# Point mutations in a nanobody against a PaaD-like protein

The target is a PaaD-like protein (DUF59) from Methanosarcinaceae.

Target sequence: MRGDGTIVTKEEVIEVLKTCYDPEIPINIIDLGLVYGVEVERDRVQIKMTLTMPGCPMGELIIENVKRKVEAIEGVKEAKIELVWDPPWTPERISEEAMKRITK

Starting nanobody, numbered sequentially along the chain: EVQLLESGGGEVQPGGSLRLSCAASGFTGRVYLSSWYRQAPGKQREWVSTIFSNGKTTYAESVKGRFTISRDNAKNTLYLQMSSLRAEDTAVYYCATLATQPEGGEETLRLYWGQGTLVTVKP

Computed backbone of the complex, before any changes:
């Protein structure tokens, strides 16, 4: 709980997740469609997500970075990341807006 | 102009095999992955398989062990080798490629689609 009595919102968590990127495709994990769910319970956050492929050697680094960034949000004491493989990620999950914003 | 053109569809008996091809042309940006999808009559399109730029492959559970995705970079051609075909594999098969491409002075990421090729597995 923050000093003014407010709790972290799902929207605040999603904004932080937009700063986490896939190592192969230059799109944040929200726009890439890797995040299947975000739940906030007071000062605890649960994130259900996947990766573009199973067995990705960078997968542990991605998960660690997501956890670290979400736990850095004021009022968050713990973030748990549930890595799932069903349904598998497919390219159709990429947001239409992300497809128009690829930078040089 | 980007084009993806599927071929290799046809009629086959249950247990048979087919190889689908997807010829790609006109890509001048970076290709990240290519995929096969399929759409049976009256059903929503479903993902079948993906091959990534690093060569790794993924498959829908329904086709694992029966289908193999591959790519020939010299020919700019994506393949789907299908074996042990079943009636439920009957569908129009589409290739798709996720790539950047110049548009109006900027690079735009898109999922490009082919026109489809029909596979019919006889009952």
């Amino acid at each position: 709980m923050r000093g003014d009595g407010t709790i972290v919102t799902k929207e605040e968590v999603i904004e932080v997740l937009k700063t986490c990127y896939d190592p192969e495709i230059p799109i944040n994990i929200i726009d890439l469609g890797l995040v299947y769910g975000v739940e906030v319970e007071r000062d605890r956050v649960q994130i259900k997500m996947t990766l573009t492929m199973p067995g990705c050697p960078m997968g542990e680094l991605i998960i660690e970075n997501v956890k670290r960034k979400v736990e850095a949000i004021e009022g968050v004491k713990e973030a748990k990341i549930e890595l799932v493989w069903d349904p598998p990620w497919t390219p159709e999950r990429i947001s239409e807006e992300a497809m128009k914003r690829i930078t040089k | 102009e980007v084009q993806l053109l599927e071929s290799g569809g046809g009629e086959v008996q249950p247990g048979g095999s087919l190889r689908l091809s997807c010829a790609a042309s006109g890509f001048t940006g970076r290709v990240y992955l290519s995929s096969w999808y399929r759409q049976a009559p009256g059903k929503q399109r479903e993902w079948v398989s993906t091959i990534f730029s690093n060569g790794k492959t993924t498959y829908a559970e329904s086709v694992k062990g029966r289908f193999t995705i591959s790519r020939d970079n010299a020919k700019n051609t994506l393949y789907l080798q299908m074996s042990s075909l079943r009636a439920e594999d009957t569908a129009v098969y589409y290739c798709a490629t996720l790539a950047t491409q110049p548009e109006g002075g900027e690079e735009t990421l898109r999922l490009y689609w082919g026109q489809g090729t029909l596979v019919t597995v006889k009952p």

Every structure and binding outcome below is a computational prediction, not a measurement.

## 1. L109S

Per the model, L109S probably impairs recognition of the target compared with the starting design. This CDR3 leucine rests against the target's I27 and I102, and the serine mutant cannot be placed reliably. A small polar side chain is presumably a poor partner for those isoleucines. The starting sequence remains the working design.

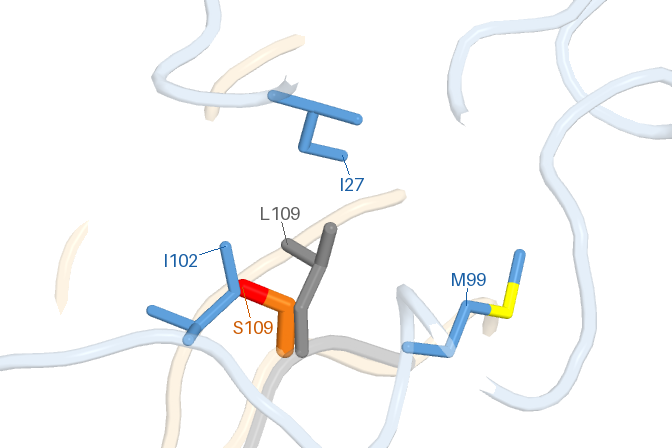
L109S overlaid on the earlier design's pose, with the old side chain gray, the new one orange, and target residues I27, M99 and I102 blue. Dashes in these pictures mark polar contacts in a single prediction; the description keeps to bonds found in a majority of the models.

## 2. Y32T

Y32T is predicted to make the nanobody a less potent binder. In CDR1, Y32 lies against target loop residues I25 and P26. Threonine yields no dependable binding mode, perhaps because its short, branched side chain cannot cover the surface that the ring does.

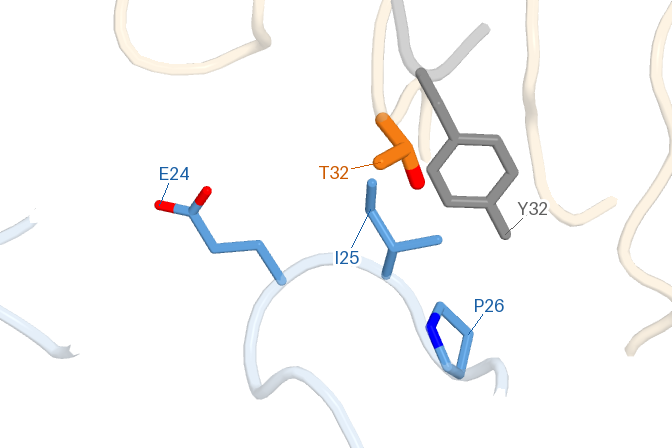
Y32T beside target residues E24, I25 and P26.

## 3. Y32K

With Y32K on the binder, predicted binding is down versus the working design. Again the complex is too uncertain to read new contacts from. Lysine has the length that threonine lacks, but a flexible, charged chain seems no substitute for a ring against target I25 and P26, even with the acidic E24 next to them.

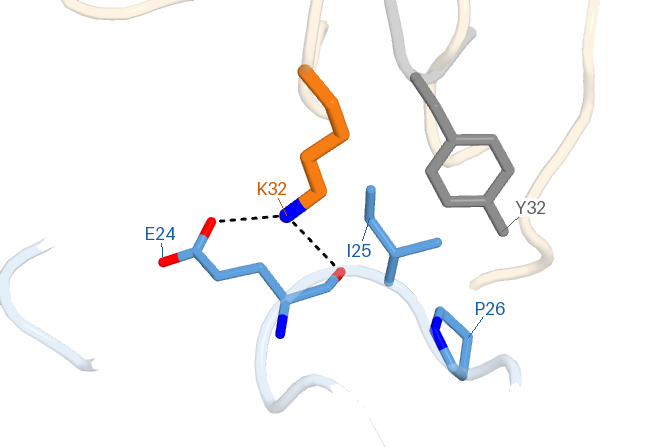
Y32K with the target's E24, I25 and P26.

## 4. T58F

The model suggests that T58F weakens recognition of the target. T58, in CDR2, touches target M53. Phenylalanine often pairs well with methionine, but this mutant has no convincing placement. The ring may be too bulky here, though the contacts do not establish that.

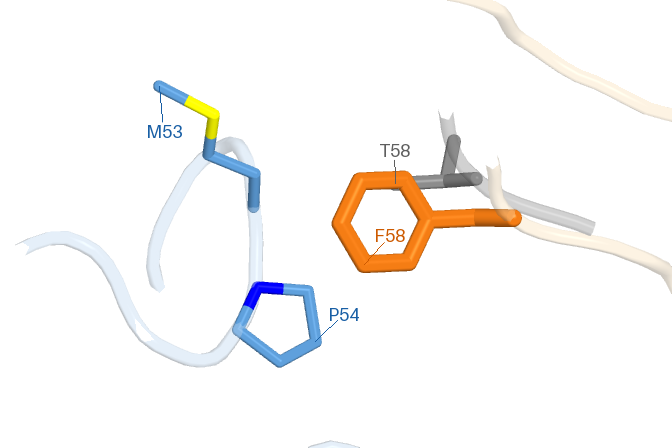
T58F near target residues M53 and P54.

## 5. L33F

L33F renders the binder far more potent in the prediction. The CDR1 leucine contacts target W89 and P91; phenylalanine keeps both and also reaches target I25. The larger ring probably fills the hydrophobic space between them more completely.

Other contacts shift too: binder W47 trades target P88 for P91, binder L109 picks up target P26, and binder L111 loses target P91. L33F is carried forward into the working design.

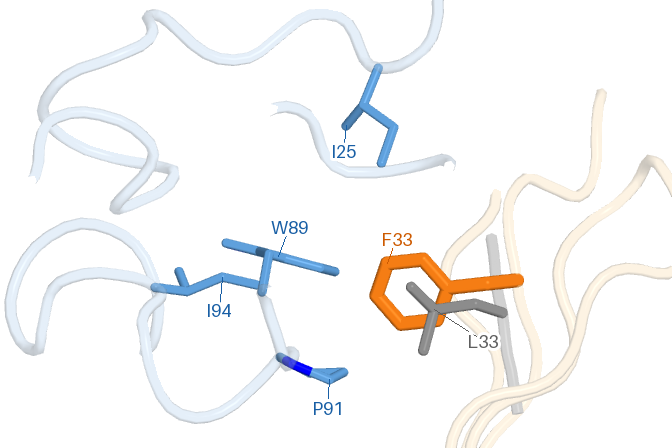
L33F among target residues I25, W89, P91 and I94.

## 6. L98H

L98H sends computed binding sharply down from the new working design. L98, in CDR3, sits against target I25, as binder F33 now does. With histidine, the model cannot settle on a bound arrangement. A polar ring likely fits poorly into this nonpolar cluster, so leucine stays.

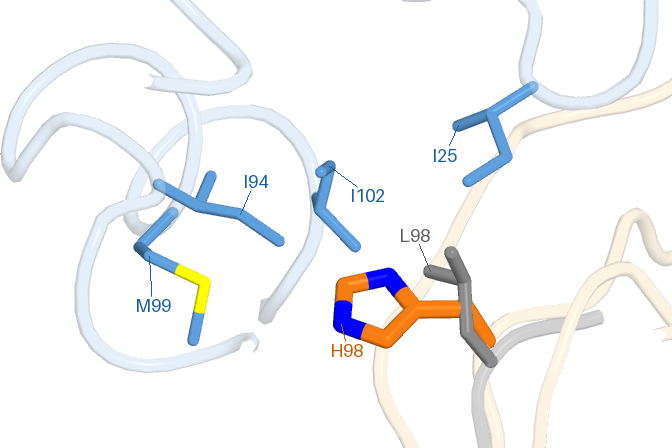
L98H with target residues I25, I94, M99 and I102.

## 7. L111V

According to the model, L111V probably damages recognition severely. In the working design, this CDR3 leucine contacts target M99 and I102, and its backbone hydrogen-bonds to that of I102. The valine mutant gives no trustworthy complex. Valine is still hydrophobic, but it may be too short to reach these partners, and its branching close to the main chain could disturb the backbone pairing.

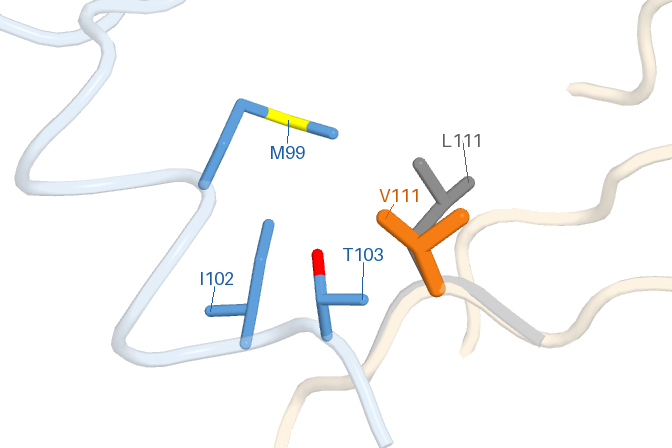
L111V beside target residues M99, I102 and T103.

## 8. F52L

F52L is expected to leave the binder less potent. F52, in CDR2, nestles against target T52, M53 and W89, whereas leucine retains only M53. Elsewhere, binder R110 gains a hydrogen bond to the backbone of target K104, which apparently does not repay the lost ring contacts.

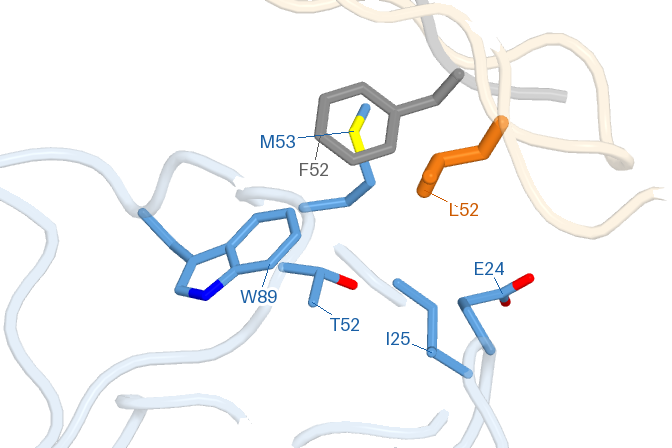
F52L with target residues E24, I25, T52, M53 and W89.

## 9. Y32L

With Y32L, modelled binding falls far below that of the working design. The tyrosine at this stage spans target E24, I25 and P26, while leucine touches only I25. Taken with the threonine and lysine mutants, this suggests that the loop needs a broad, flat partner and that hydrophobicity alone is not enough.

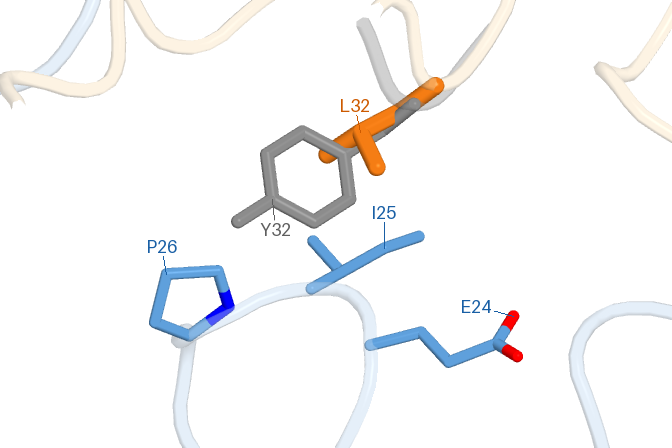
Y32L against target residues E24, I25 and P26.

## 10. F52Y

Per the model, F52Y probably hinders recognition of the target. Tyrosine keeps the contact with target M53 and makes a hydrogen bond to the backbone of target T52, but loses phenylalanine's packing with T52 and W89. Accommodating the hydroxyl may pull the ring out of its best position.

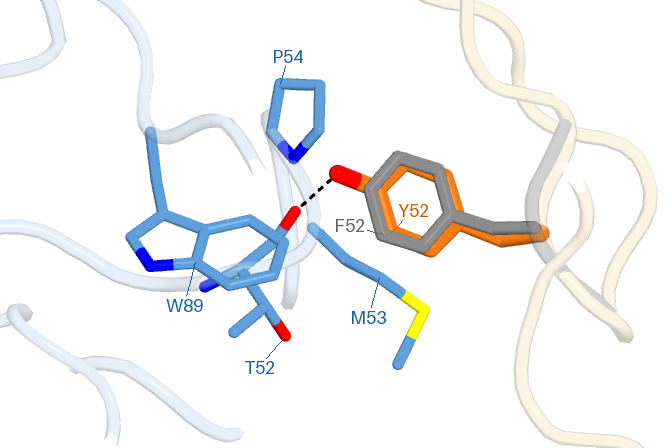
F52Y among target residues T52, M53, P54 and W89.

## 11. L109W

L109W makes for a much less potent binder in the calculation. Leucine contacts target P26 and I27. Tryptophan instead lies along target E24, I25 and P26, with a hydrogen bond to the E24 backbone.

The CDR1 contacts change as well. Binder Y32 loses target P26 while gaining a hydrogen bond to target T52 and a contact with M53, and binder F33 loses target I25. The large indole plausibly crowds out residues that already suit this loop.

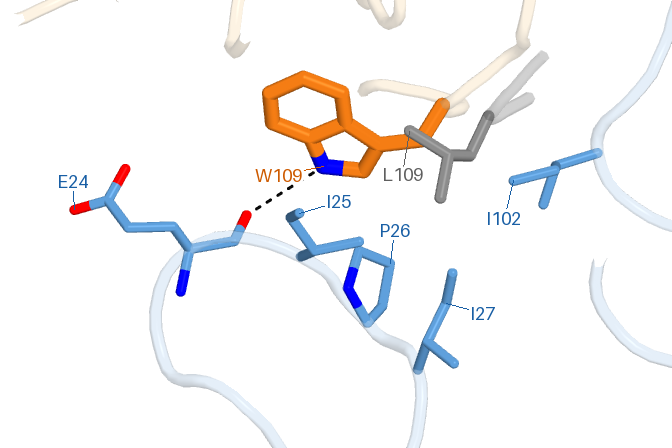
L109W with target residues E24, I25, P26, I27 and I102.

## 12. L111Y

With L111Y on the binder, predicted binding is up versus the working design. Tyrosine has the same partners as leucine, target M99 and I102, and keeps the backbone hydrogen bond with I102. The contacts alone therefore do not explain the gain, although the ring may cover those side chains more fully. L111Y joins L33F in the working design.

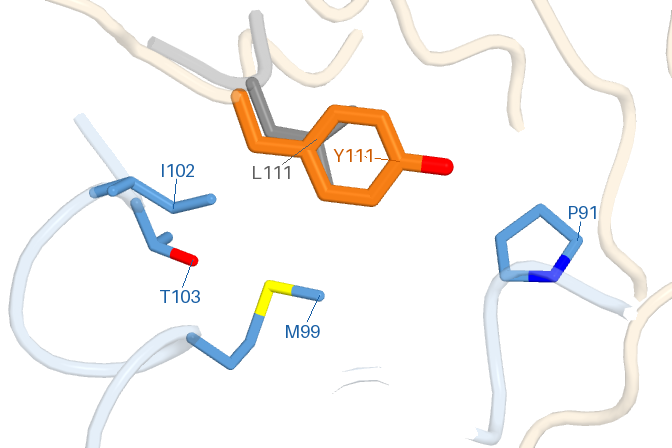
L111Y beside target residues P91, M99, I102 and T103.

## 13. F33Y

The model indicates that F33Y probably reduces recognition of the target. Both rings contact target I25, W89 and P91, so no lost partner accounts for the result. One possibility is that the hydroxyl gives up water in a nonpolar site without a hydrogen bond in return. Phenylalanine is retained.

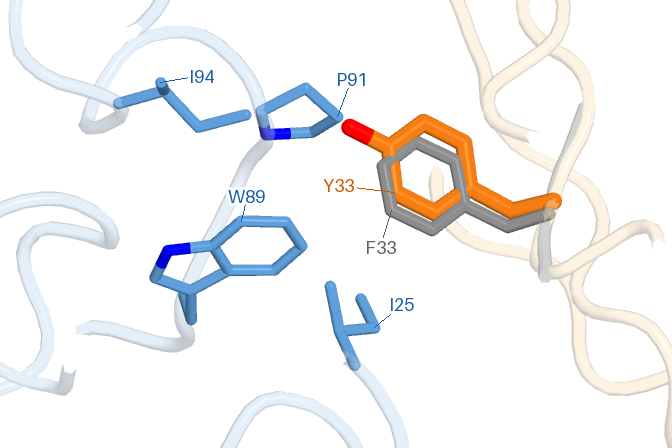
F33Y among target residues I25, W89, P91 and I94.

## 14. F52I

F52I is predicted to render the binder far less potent. Where phenylalanine meets target T52, M53 and W89, isoleucine leaves the whole binding mode uncertain. Alongside F52L and F52Y, this points to a site that prefers a flat aromatic ring with no polar tip.

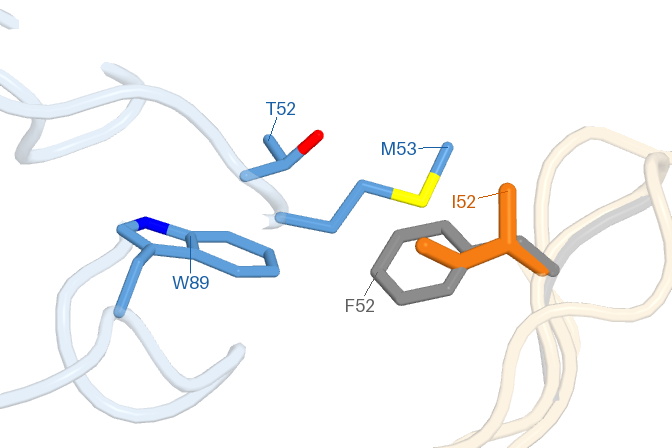
F52I overlaid on the earlier design's pose, with target residues T52, M53 and W89.

## 15. Y111M

Y111M brings computed binding down from the working design. Methionine preserves the contacts with target M99 and I102 and the backbone bond to I102, and adds a backbone bond to target K104. In the binder, T50 gains a contact with target P91, while W47 loses its backbone hydrogen bond to target E92. That loss, or the swap of a rigid ring for a flexible chain, may outweigh the additions. Tyrosine stays.

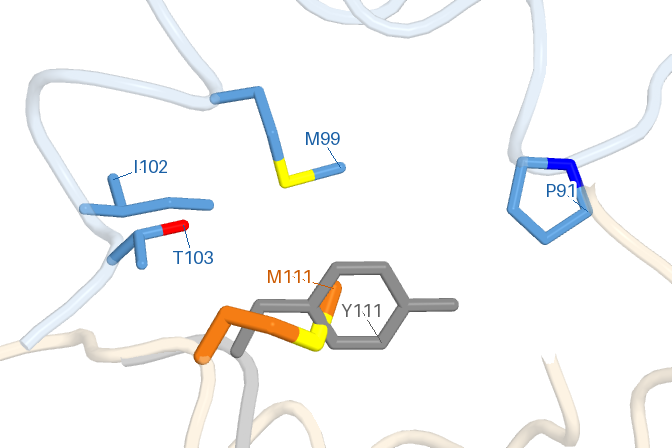
Y111M with target residues P91, M99, I102 and T103.

## 16. K56Y

Per the model, K56Y probably enhances recognition of the target. The CDR2 lysine touches only target M53, while tyrosine extends the contact to P54. Aromatic rings tend to sit well against methionine and proline, which likely makes tyrosine the better match for this loop. K56Y is kept.

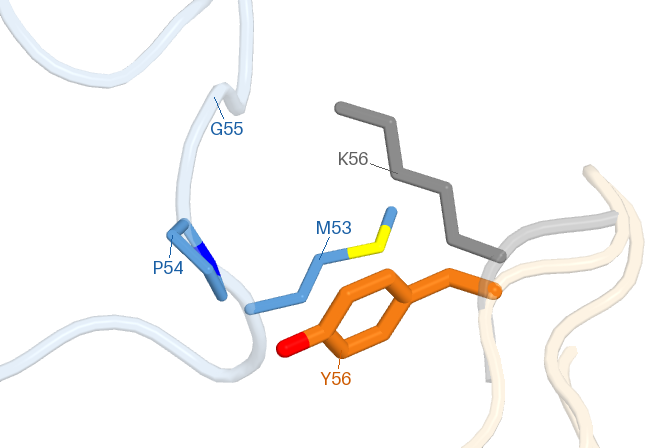
K56Y beside target residues M53, P54 and G55.

## The resulting design

The best design overall is L33F+K56Y+L111Y, which is predicted to bind far better than the starting nanobody and has a confidently modelled interface.

Final sequence: EVQLLESGGGEVQPGGSLRLSCAASGFTGRVYFSSWYRQAPGKQREWVSTIFSNGYTTYAESVKGRFTISRDNAKNTLYLQMSSLRAEDTAVYYCATLATQPEGGEETLRYYWGQGTLVTVKP

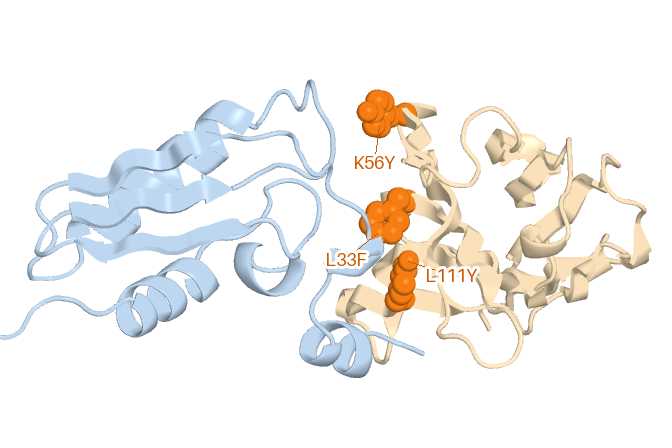
The whole final complex, with the target pale blue, the binder pale orange, and the side chains changed by L33F+K56Y+L111Y as orange spheres.

## What this target wants from a binder

The predictions favor a largely hydrophobic, aromatic binding face. In CDR1, that means tyrosine at 32 across the target's E24–P26 loop, and phenylalanine at 33 between target I25, W89 and P91. In CDR2, they favor phenylalanine at 52 against target T52, M53 and W89, and tyrosine at 56 over target M53 and P54.

In CDR3, the preference is for leucines at 98 and 109 along target I25–I27, and tyrosine at 111 against target M99 and I102, with its backbone paired to I102. Framework W47 also contacts target T90, P91 and E92, though no mutant tests it.

The predictions argue against removing the binder's rings at 32, 52 or 111, adding a hydroxyl at 33 or 52, placing polar residues at 98 or 109, and introducing bulky rings at 58 or 109. They also suggest that an extra hydrogen bond is a poor trade when it disturbs existing packing.